User: The target is a LysR family substrate-binding domain-containing protein: MAKYCGLEYKTLWTQPHCIILHQDHPLADRTSINISELAHDSFVMLDREEAPPGYDLLLAACSNHGFSPNLVSTALRIEAVYIMVDAEIGITILPKYLQLYAPPTLRFINIEGDDLAIDVLASWKKINKNPSLSLFIEELEMLHSLINN
The starting antibody Fv, numbered sequentially along each chain: VH: EVQLQESGPSLVKPSQTLSLTCSVTGDSFSVKKLSWIRKFPGNKLEYMGYILLDTFINYHPSLKSRISITRDTSKNQYYLQLNSVTTEDTATYYCASHRSSVWGAGTTVTVSS VL: DIVLTQSPATLSVTPGDSVSLSCRASQSVSYYFHWYQQKSHESPRLLIKYASKLMSGIPSRFSGSGSGTDFTLSINSVETEDFGMYFCQQRLYQTITFGGGTKLEIK

The predicted pose of the binder on its target:
């Protein structure tokens, strides 16, 4: 948990990533894929300036699996990344919850292992006079536990 | 269904700009990615580039300094410009839609004095 | 540029024969590899995508195999409408390239 002056943080949960590719891709029918299997795929990503942590996390995961991804294009918005994947320009890796916004021709494949995760944080002022905040945080943690079962 | 048809001059002089139009009829909204390909005498194919919607463009590196691919959604048309042509640019030019895997009939362009 | 070398340049067969067309890449293209057919006086059409995925509307007598550098298009029991040119294509790298083609002709 990162701490900054005057703020408190709590990790609510960790969001997994998934591999996103077109339904005609050879791996499209897999239930899970190891990142090393993607060493020879073309990648499209959000521009680093739009999502520095996600961009750097993807590069690190590929490096940990022994390769640098063949990055063929970037975009400023997730919708544009989906358009490029749908046009079969390349594949991508994004947090799993974003599948709610994707065209129906895309496939979302689980990543084997635990290589990629993003913490979902709640943050607030260290001195907080709203007693409902603690109850709200507890309800969020409860709901997250129920959704991920 | 989608239909593609190339049009433009059949003869262009060296050093001029070749301008071609790809007209889309039928389900034009299904065309998101439009490519230009040419076939030289002797049956060699060259992928020239594509435009994806209005914003993502890719060009063959050897053509990058003199090629332009654009579109006009109000007319359902895509355009190819190739500047400073030489006799080596003589070819049959095709437009092709990725989504529907449809190619136009092609238009033959000769570059000569 | 990735060079795709197709062999043979010409293949003469009788309808009913089974044939294989070869394409070799100068370096690995993984499965980012496609086959096109062009009949006389027609535009090229995509037959096979990602080395082995047969496109909708293409007869099942066509199939593709291979990965990396060596790819094969197979036609089981050639029919008279199959004669024409066949091109391979790679698109793993930014520079998309085609092979020189194989002409399939009647013996």
């Amino acid at each position: 948990m990162a701490k900054y002056c005057g703020l408190e943080y709590k990790t609510l949960w960790t969001q997994p990533h998934c591999i996103i590719l077109h339904q005609d891709h050879p791996l499209a029918d897999r239930t899970s894929i190891n990142i090393s299997e993607l060493a020879h795929d073309s990648f499209v990503m959000l521009d680093r300036e739009e999502a520095p942590p996600g961009y750097d996390l993807l590069l690190a995961a590929c490096s940990n699996h022994g390769f640098s991804p063949n990055l063929v294009s970037t975009a400023l918005r997730i919708e544009a990344v989906y358009i490029m994947v749908d046009a079969e320009i390349g594949i991508t890796i994004l947090p799993k919850y974003l599948q709610l916004y994707a065209p129906p021709t895309l496939r979302f494949i689980n990543i084997e292992g635990d290589d990629l995760a993003i913490d979902v944080l709640a943050s607030w002022k260290k001195i907080n006079k709203n007693p409902s905040l603690s109850l709200f945080i507890e309800e969020l943690e409860m709901l997250h536990s129920l959704i991920n079962n | 269904e989608v239909q593609l048809q190339e049009s433009g001059p059949s003869l262009v002089k060296p050093s001029q700009t070749l301008s071609l139009t790809c007209s889309v009829t039928g389900d034009s909204f299904s065309v998101k990615k439009l490519s230009w390909i040419r076939k030289f005498p002797g049956n060699k194919l060259e992928y020239m580039g594509y435009i994806l919607l209005d914003t993502f463009i890719n060009y063959h590196p050897s053509l990058k300094s003199r090629i332009s691919i654009t579109r006009d959604t109000s007319k359902n048309q895509y355009y190819l410009q190739l500047n400073s042509v030489t006799t080596e640019d003589t070819a049959t030019y095709y437009c092709a839609s990725h989504r529907s895997s449809v190619w136009g009939a092609g238009t033959t362009v000769t570059v000569s004095s | 540029d990735i060079v795709l070398t197709q062999s043979p340049a010409t293949l003469s067969v009788t309808p009913g024969d089974s044939v294989s067309l070869s394409c070799r890449a100068s370096q690995s293209v993984s499965y980012y590899f496609h086959w096109y057919q062009q009949k006389s006086h027609e535009s090229p059409r995509l037959l096979i995508k990602y080395a082995s995925k047969l496109m909708s509307g293409i007869p099942s007598r066509f199939s593709g195999s291979g990965s990396g550098t060596d790819f094969t298009l197979s036609i089981n029991s050639v029919e008279t409408e199959d004669f024409g040119m066949y091109f391979c294509q790679q698109r793993l790298y930014q520079t998309i390239t085609f092979g020189g083609g194989t002409k399939l002709e009647i013996k």

Model: All structures and binding effects here are computed rather than measured, and may be mistaken.

User: Categorise VH Leu52→Ala/VH His98→Gln/VL Tyr31→Glu: affinity-enhancing, affinity-reducing or affinity-neutral.

Model: Predicted to be strongly affinity-reducing, so the starting design remains the parent sequence. There, VH Leu52 rests on target Ile83, Met84 and Ala87, VH His98 hydrogen-bonds to target Glu88, and VL Tyr31 to target Asp41. The mutant has no reliable placement. Alanine may leave a hydrophobic gap and glutamate may repel Asp41, but the three effects cannot be separated.

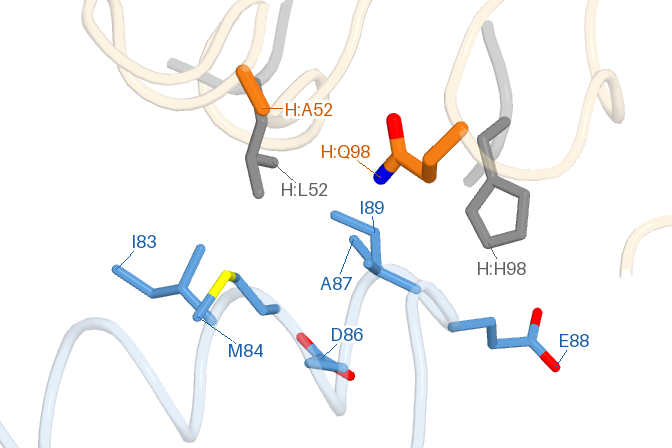
VH Leu52→Ala/VH His98→Gln overlaid on the parent's pose near target Ile83, Met84, Ala87 and Glu88, with old side chains gray, new ones orange and target residues blue. Dashes in these pictures mark polar contacts in a single prediction; some don't hold up in repeat predictions, and the text doesn't count them.

User: Is VH Arg99→Ile/VL Tyr31→Asp a gain-of-affinity mutant?

Model: No, predicted affinity drops sharply, and the mutant is discarded. Isoleucine cannot form VH Arg99's salt bridge with target Asp86. Aspartate removes the ring lying against target His25 and Pro26 and brings negative charge near target Asp41. With no dependable bound structure, either cause is an inference.

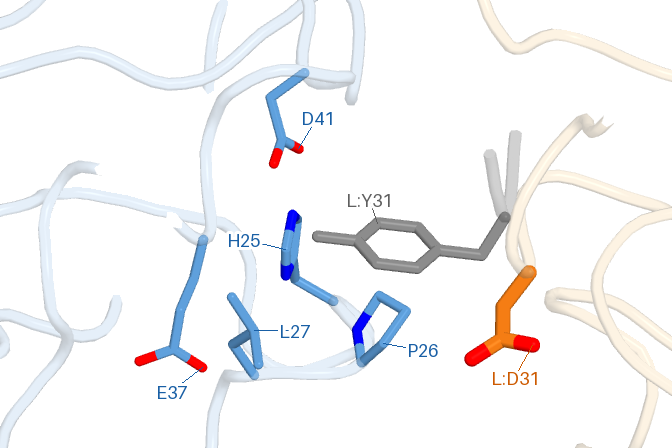
VL Tyr31→Asp beside target His25, Pro26 and Asp41.

User: Following VH Phe56→Lys/VL Ser30→Thr/VL Lys49→Phe, how does binding compare with the parent sequence?

Model: It is predicted to be worse, so the parent stays. VH Lys56 touches target Ser73 rather than the nonpolar Ala80 and Met84, while VL Thr30 still meets target His40. VL Phe49 gives up salt bridges to target Asp24 and Glu88. VH Arg99 takes over both but leaves target Asp86, and VL Lys53 loses its own bridge to Asp24. Reduced hydrophobic contact and reshuffled charge pairs could both contribute.

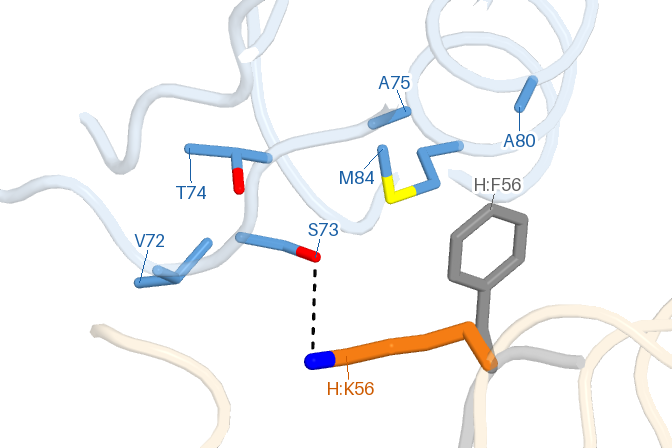
VH Phe56→Lys near target Ser73, Ala80 and Met84.

User: Is binding impaired by VL Tyr50→Leu?

Model: Yes, severely in the prediction, and the substitution is dropped. VL Tyr50 lies against the target's Asp24, His25 and Pro26 loop and hydrogen-bonds to its Glu88. Leucine offers neither a flat ring nor a hydroxyl, which plausibly explains why no convincing complex emerges.

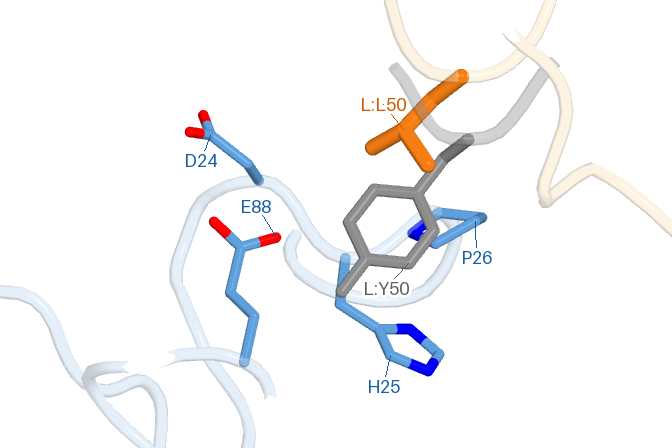
VL Tyr50→Leu with target Asp24, His25, Pro26 and Glu88.

User: Pick the word for binding by VL Tyr31→His/VL Leu92→Phe: stronger or weaker?

Model: Weaker, as modelled, so neither is kept. VL His31 retains contact with target Pro26 and Asp41, but hydrogen-bonds to target His25 instead of packing against it. VL Leu92 only grazes target His40, whereas Phe92 covers His40 and Asp41, with backbone hydrogen bonds to target Ser42 and Asn70. These added contacts do not explain the decline; losing tyrosine's larger ring might.

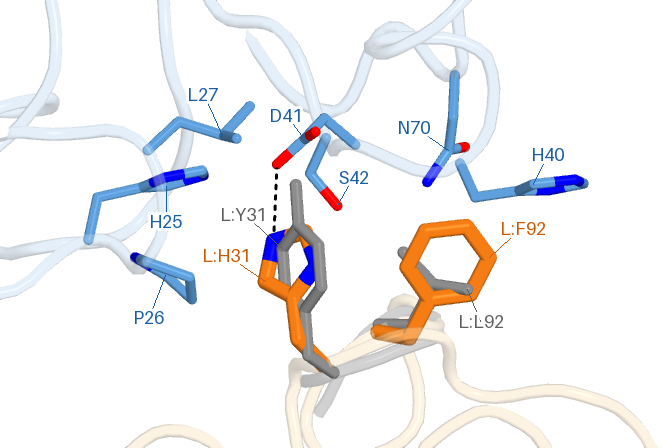
VL Tyr31→His/VL Leu92→Phe among target His25, Pro26, His40, Asp41, Ser42 and Asn70.

User: How would you categorise VH Phe56→Leu?

Model: Affinity-enhancing by prediction, and this mutant becomes the parent sequence. The phenylalanine sits on target Ala80 and Met84, while leucine merely brushes target Ser73 and Met84. However, VH Thr55 now reaches Ala80, and VL Tyr31 adds a hydrogen bond to target His25. A smaller hydrophobic side chain may let the surrounding interface settle more closely.

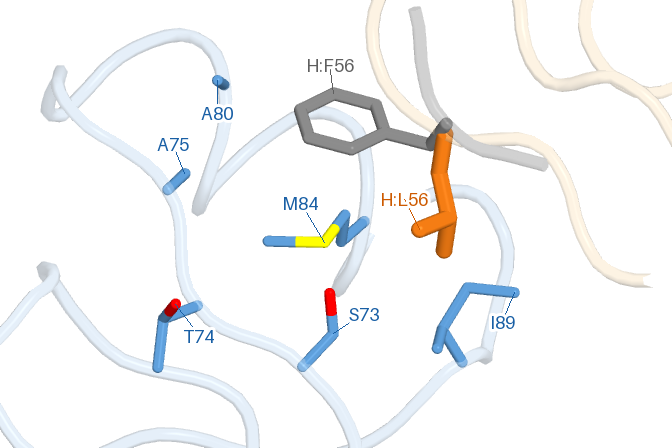
VH Phe56→Leu near target Ser73, Ala80, Met84 and Ile89.

User: Does VH Thr55→Ser/VH Leu56→Val/VL Tyr31→Ser gain affinity?

Model: No, computed affinity falls steeply, leaving the parent sequence in place. All three side chains shrink, and the mutant cannot be positioned with confidence. The VH pair probably covers less of the target helix around Met84, while serine at VL 31 is unlikely to span target His25, Pro26 and Asp41 as tyrosine does.

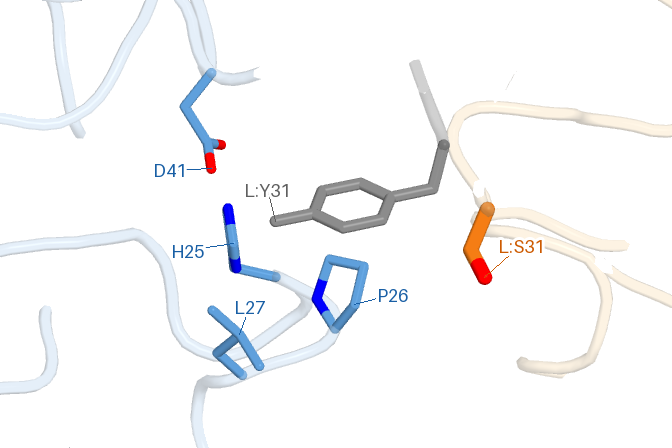
VL Tyr31→Ser beside target His25, Pro26 and Asp41.

User: After VL Tyr32→Phe/VL Gln94→Asn, how does the binder compare with the parent sequence?

Model: It is expected to bind better, and both substitutions carry forward. VL Phe32 loses the hydrogen bond to target Asp41 but lies against both His40 and Asp41. VL Asn94 hydrogen-bonds to the target backbone at Ile89, where glutamine uses Val72. VL Tyr93 gains contact with target His40, although VL Tyr31 loses its bond to target His25 and its packing on Asp41. Closer fit around His40 may help, but neither substitution can be credited alone.

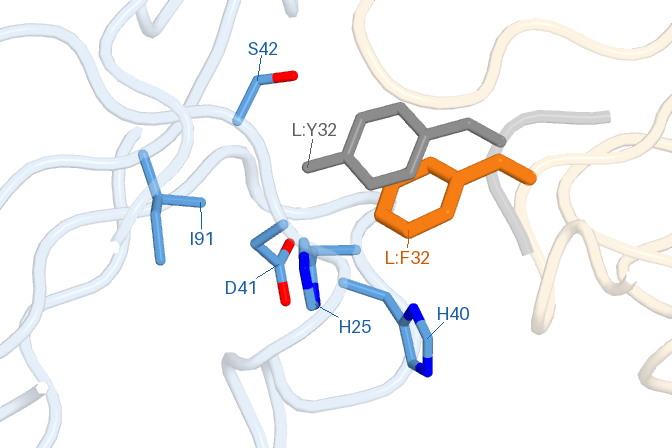
VL Tyr32→Phe near target His40 and Asp41.

User: Is binding impaired by VH Lys33→Leu/VH Thr55→Leu/VL Met55→Leu?

Model: Not at all; it is predicted to be enhanced, and all three join the parent sequence. VH Leu55 spans target Ala80, Ile83 and Met84, where the parent's threonine reaches only Met84. VH Leu33 keeps lysine's contacts with target Ala87 and Ile89 without its charge. VL 55 has no consistent contact before or after. VH His98 lets go of target Ala87 and Glu88, while VH Arg99 comes against Glu88. A better match to this nonpolar surface is a likely reason for the joint gain.

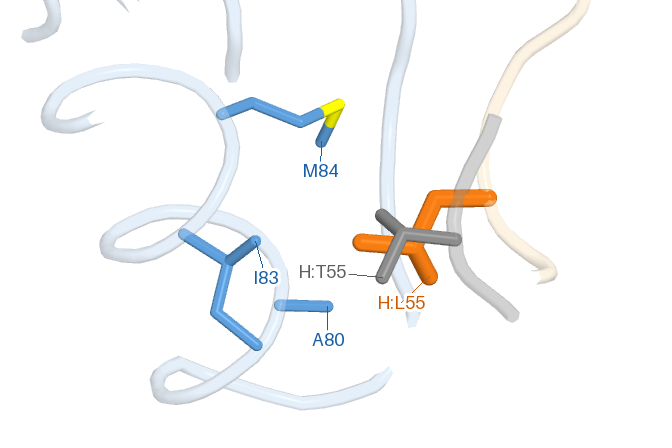
VH Thr55→Leu with target Ala80, Ile83 and Met84.

User: Stronger or weaker for VL Arg91→Thr?

Model: Neither; modelled binding is about equal, so arginine stays. Neither side chain engages the target consistently. Elsewhere, VL Leu92 gains contact with target His40 and VL Tyr50 loses contact with target His25.

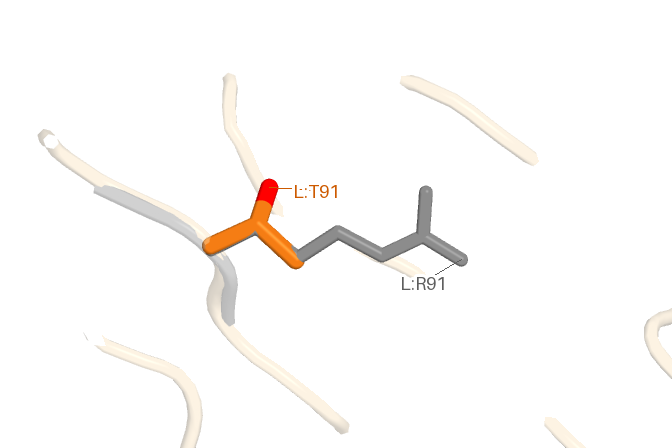
VL Arg91→Thr, with no target residue close enough to draw.

User: Categorise VL Ser30→Ala.

Model: Affinity-neutral in the prediction, and not adopted. Both residues touch target His40, suggesting that the hydroxyl is dispensable. VH Arg99 loses contact with target Glu88 at no evident cost.

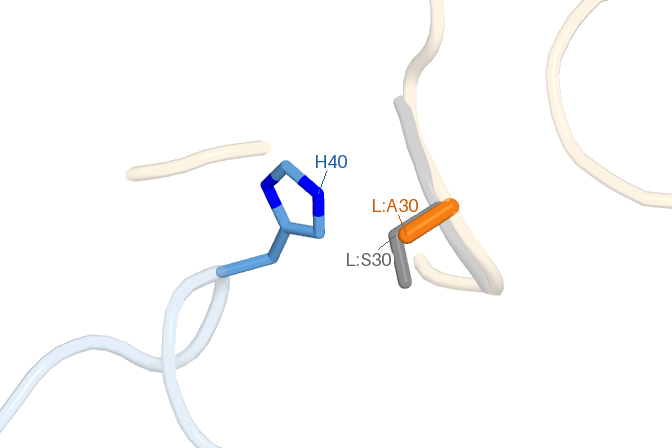
VL Ser30→Ala beside target His40.

User: Is VH Ser100→Gly/VL Tyr93→Asn a gain-of-affinity mutant?

Model: No, predicted affinity is essentially unchanged, and the parent sequence stands. VL 93 trades packing on target His40 and Asn70 for a hydrogen bond to Asn70, perhaps an even exchange. VH 100 has no stable contact either way, and VH Arg99 again parts from target Glu88.

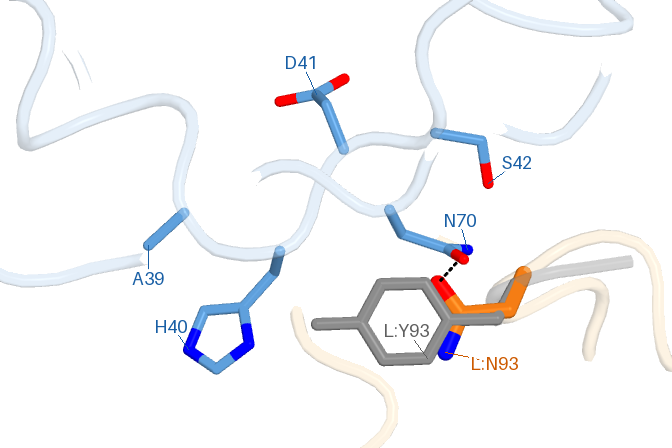
VL Tyr93→Asn near target His40 and Asn70.

User: How does VH Phe29→Ser/VL Ser30→Ala/VL Tyr93→Asn compare with the parent sequence?

Model: It is computed to bind comparably and is not carried forward. Neither residue at VH 29 holds a target contact, and VL Ala30 still touches target His40. VL Asn93 leaves His40 but both packs against and hydrogen-bonds to target Asn70, again suggesting that this position can do without a ring.

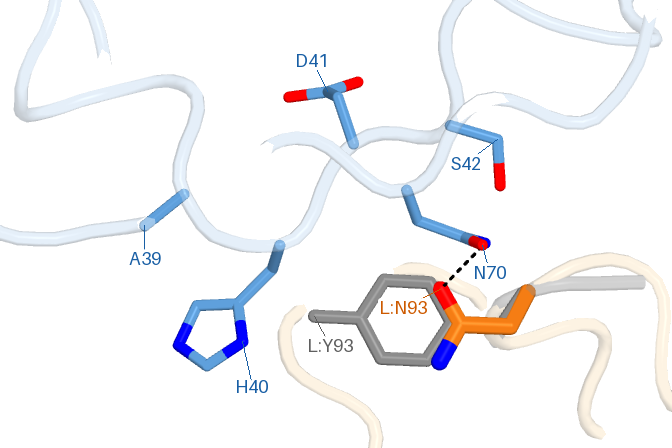
VL Tyr93→Asn with target His40, Ser42 and Asn70.

User: Is binding impaired by VL Lys49→Tyr?

Model: No, it is predicted to be preserved, though without a gain lysine stays. This framework position still touches target Asp24 but loses its salt bridges to Asp24 and Glu88. VH Arg99 now pairs with Asp24, and VH His98 and VL Lys53 hydrogen-bond to the target backbone at Ala87 and Asp24, respectively, which may compensate.

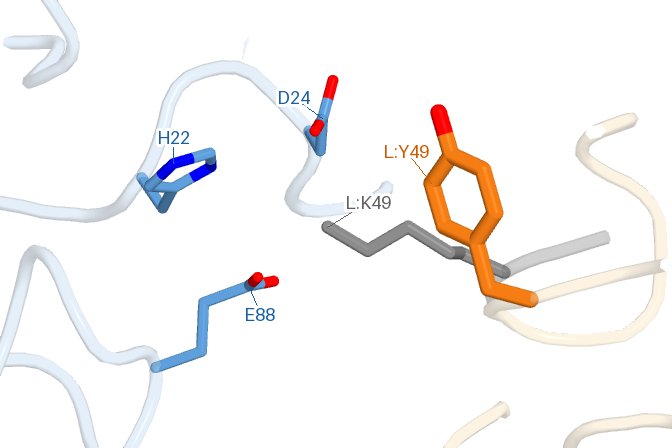
VL Lys49→Tyr near target His22, Asp24 and Glu88.

User: Which design is best overall?

Model: The one carrying VH Lys33→Leu/VH Thr55→Leu/VH Phe56→Leu and VL Tyr32→Phe/VL Met55→Leu/VL Gln94→Asn. Its interface is confidently modelled, and its predicted binding is far better than the starting design's.
Its sequence: VH: EVQLQESGPSLVKPSQTLSLTCSVTGDSFSVKLLSWIRKFPGNKLEYMGYILLDLLINYHPSLKSRISITRDTSKNQYYLQLNSVTTEDTATYYCASHRSSVWGAGTTVTVSS VL: DIVLTQSPATLSVTPGDSVSLSCRASQSVSYFFHWYQQKSHESPRLLIKYASKLLSGIPSRFSGSGSGTDFTLSINSVETEDFGMYFCQQRLYNTITFGGGTKLEIK

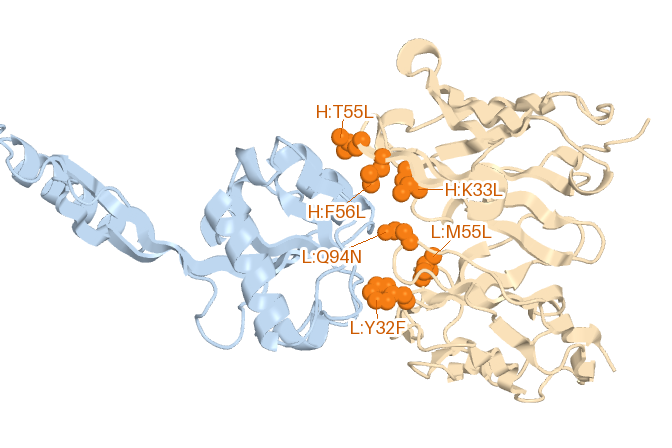
The final complex, with the target pale blue, the binder pale orange and side chains that differ from the start as orange spheres.

User: What does this target want from a binder?

Model: The predictions favor hydrophobic cover over the target's helical Ala80, Ile83, Met84 and Ala87 and the nearby Ile89, supplied by VH Tyr50 and leucines at VH 33, 52, 53, 55 and 56. At VH 56, leucine is preferred to phenylalanine.

On the target's polar loops they favor aromatic rings. VL Tyr31 and Tyr50 lie against target His25 and Pro26 while hydrogen-bonding to target Asp41 and Glu88, respectively, and VL Phe32 covers target His40 and Asp41. VL Lys49 complements the acidic target Asp24 and Glu88, although tyrosine is tolerated there, as are VL Ala30, Thr91 and Asn93.

The predictions argue against leucine at VL 50. They also caution against replacing VL Tyr31, shrinking the VH leucines or putting a charge at VH 56, though those changes appear only alongside other substitutions.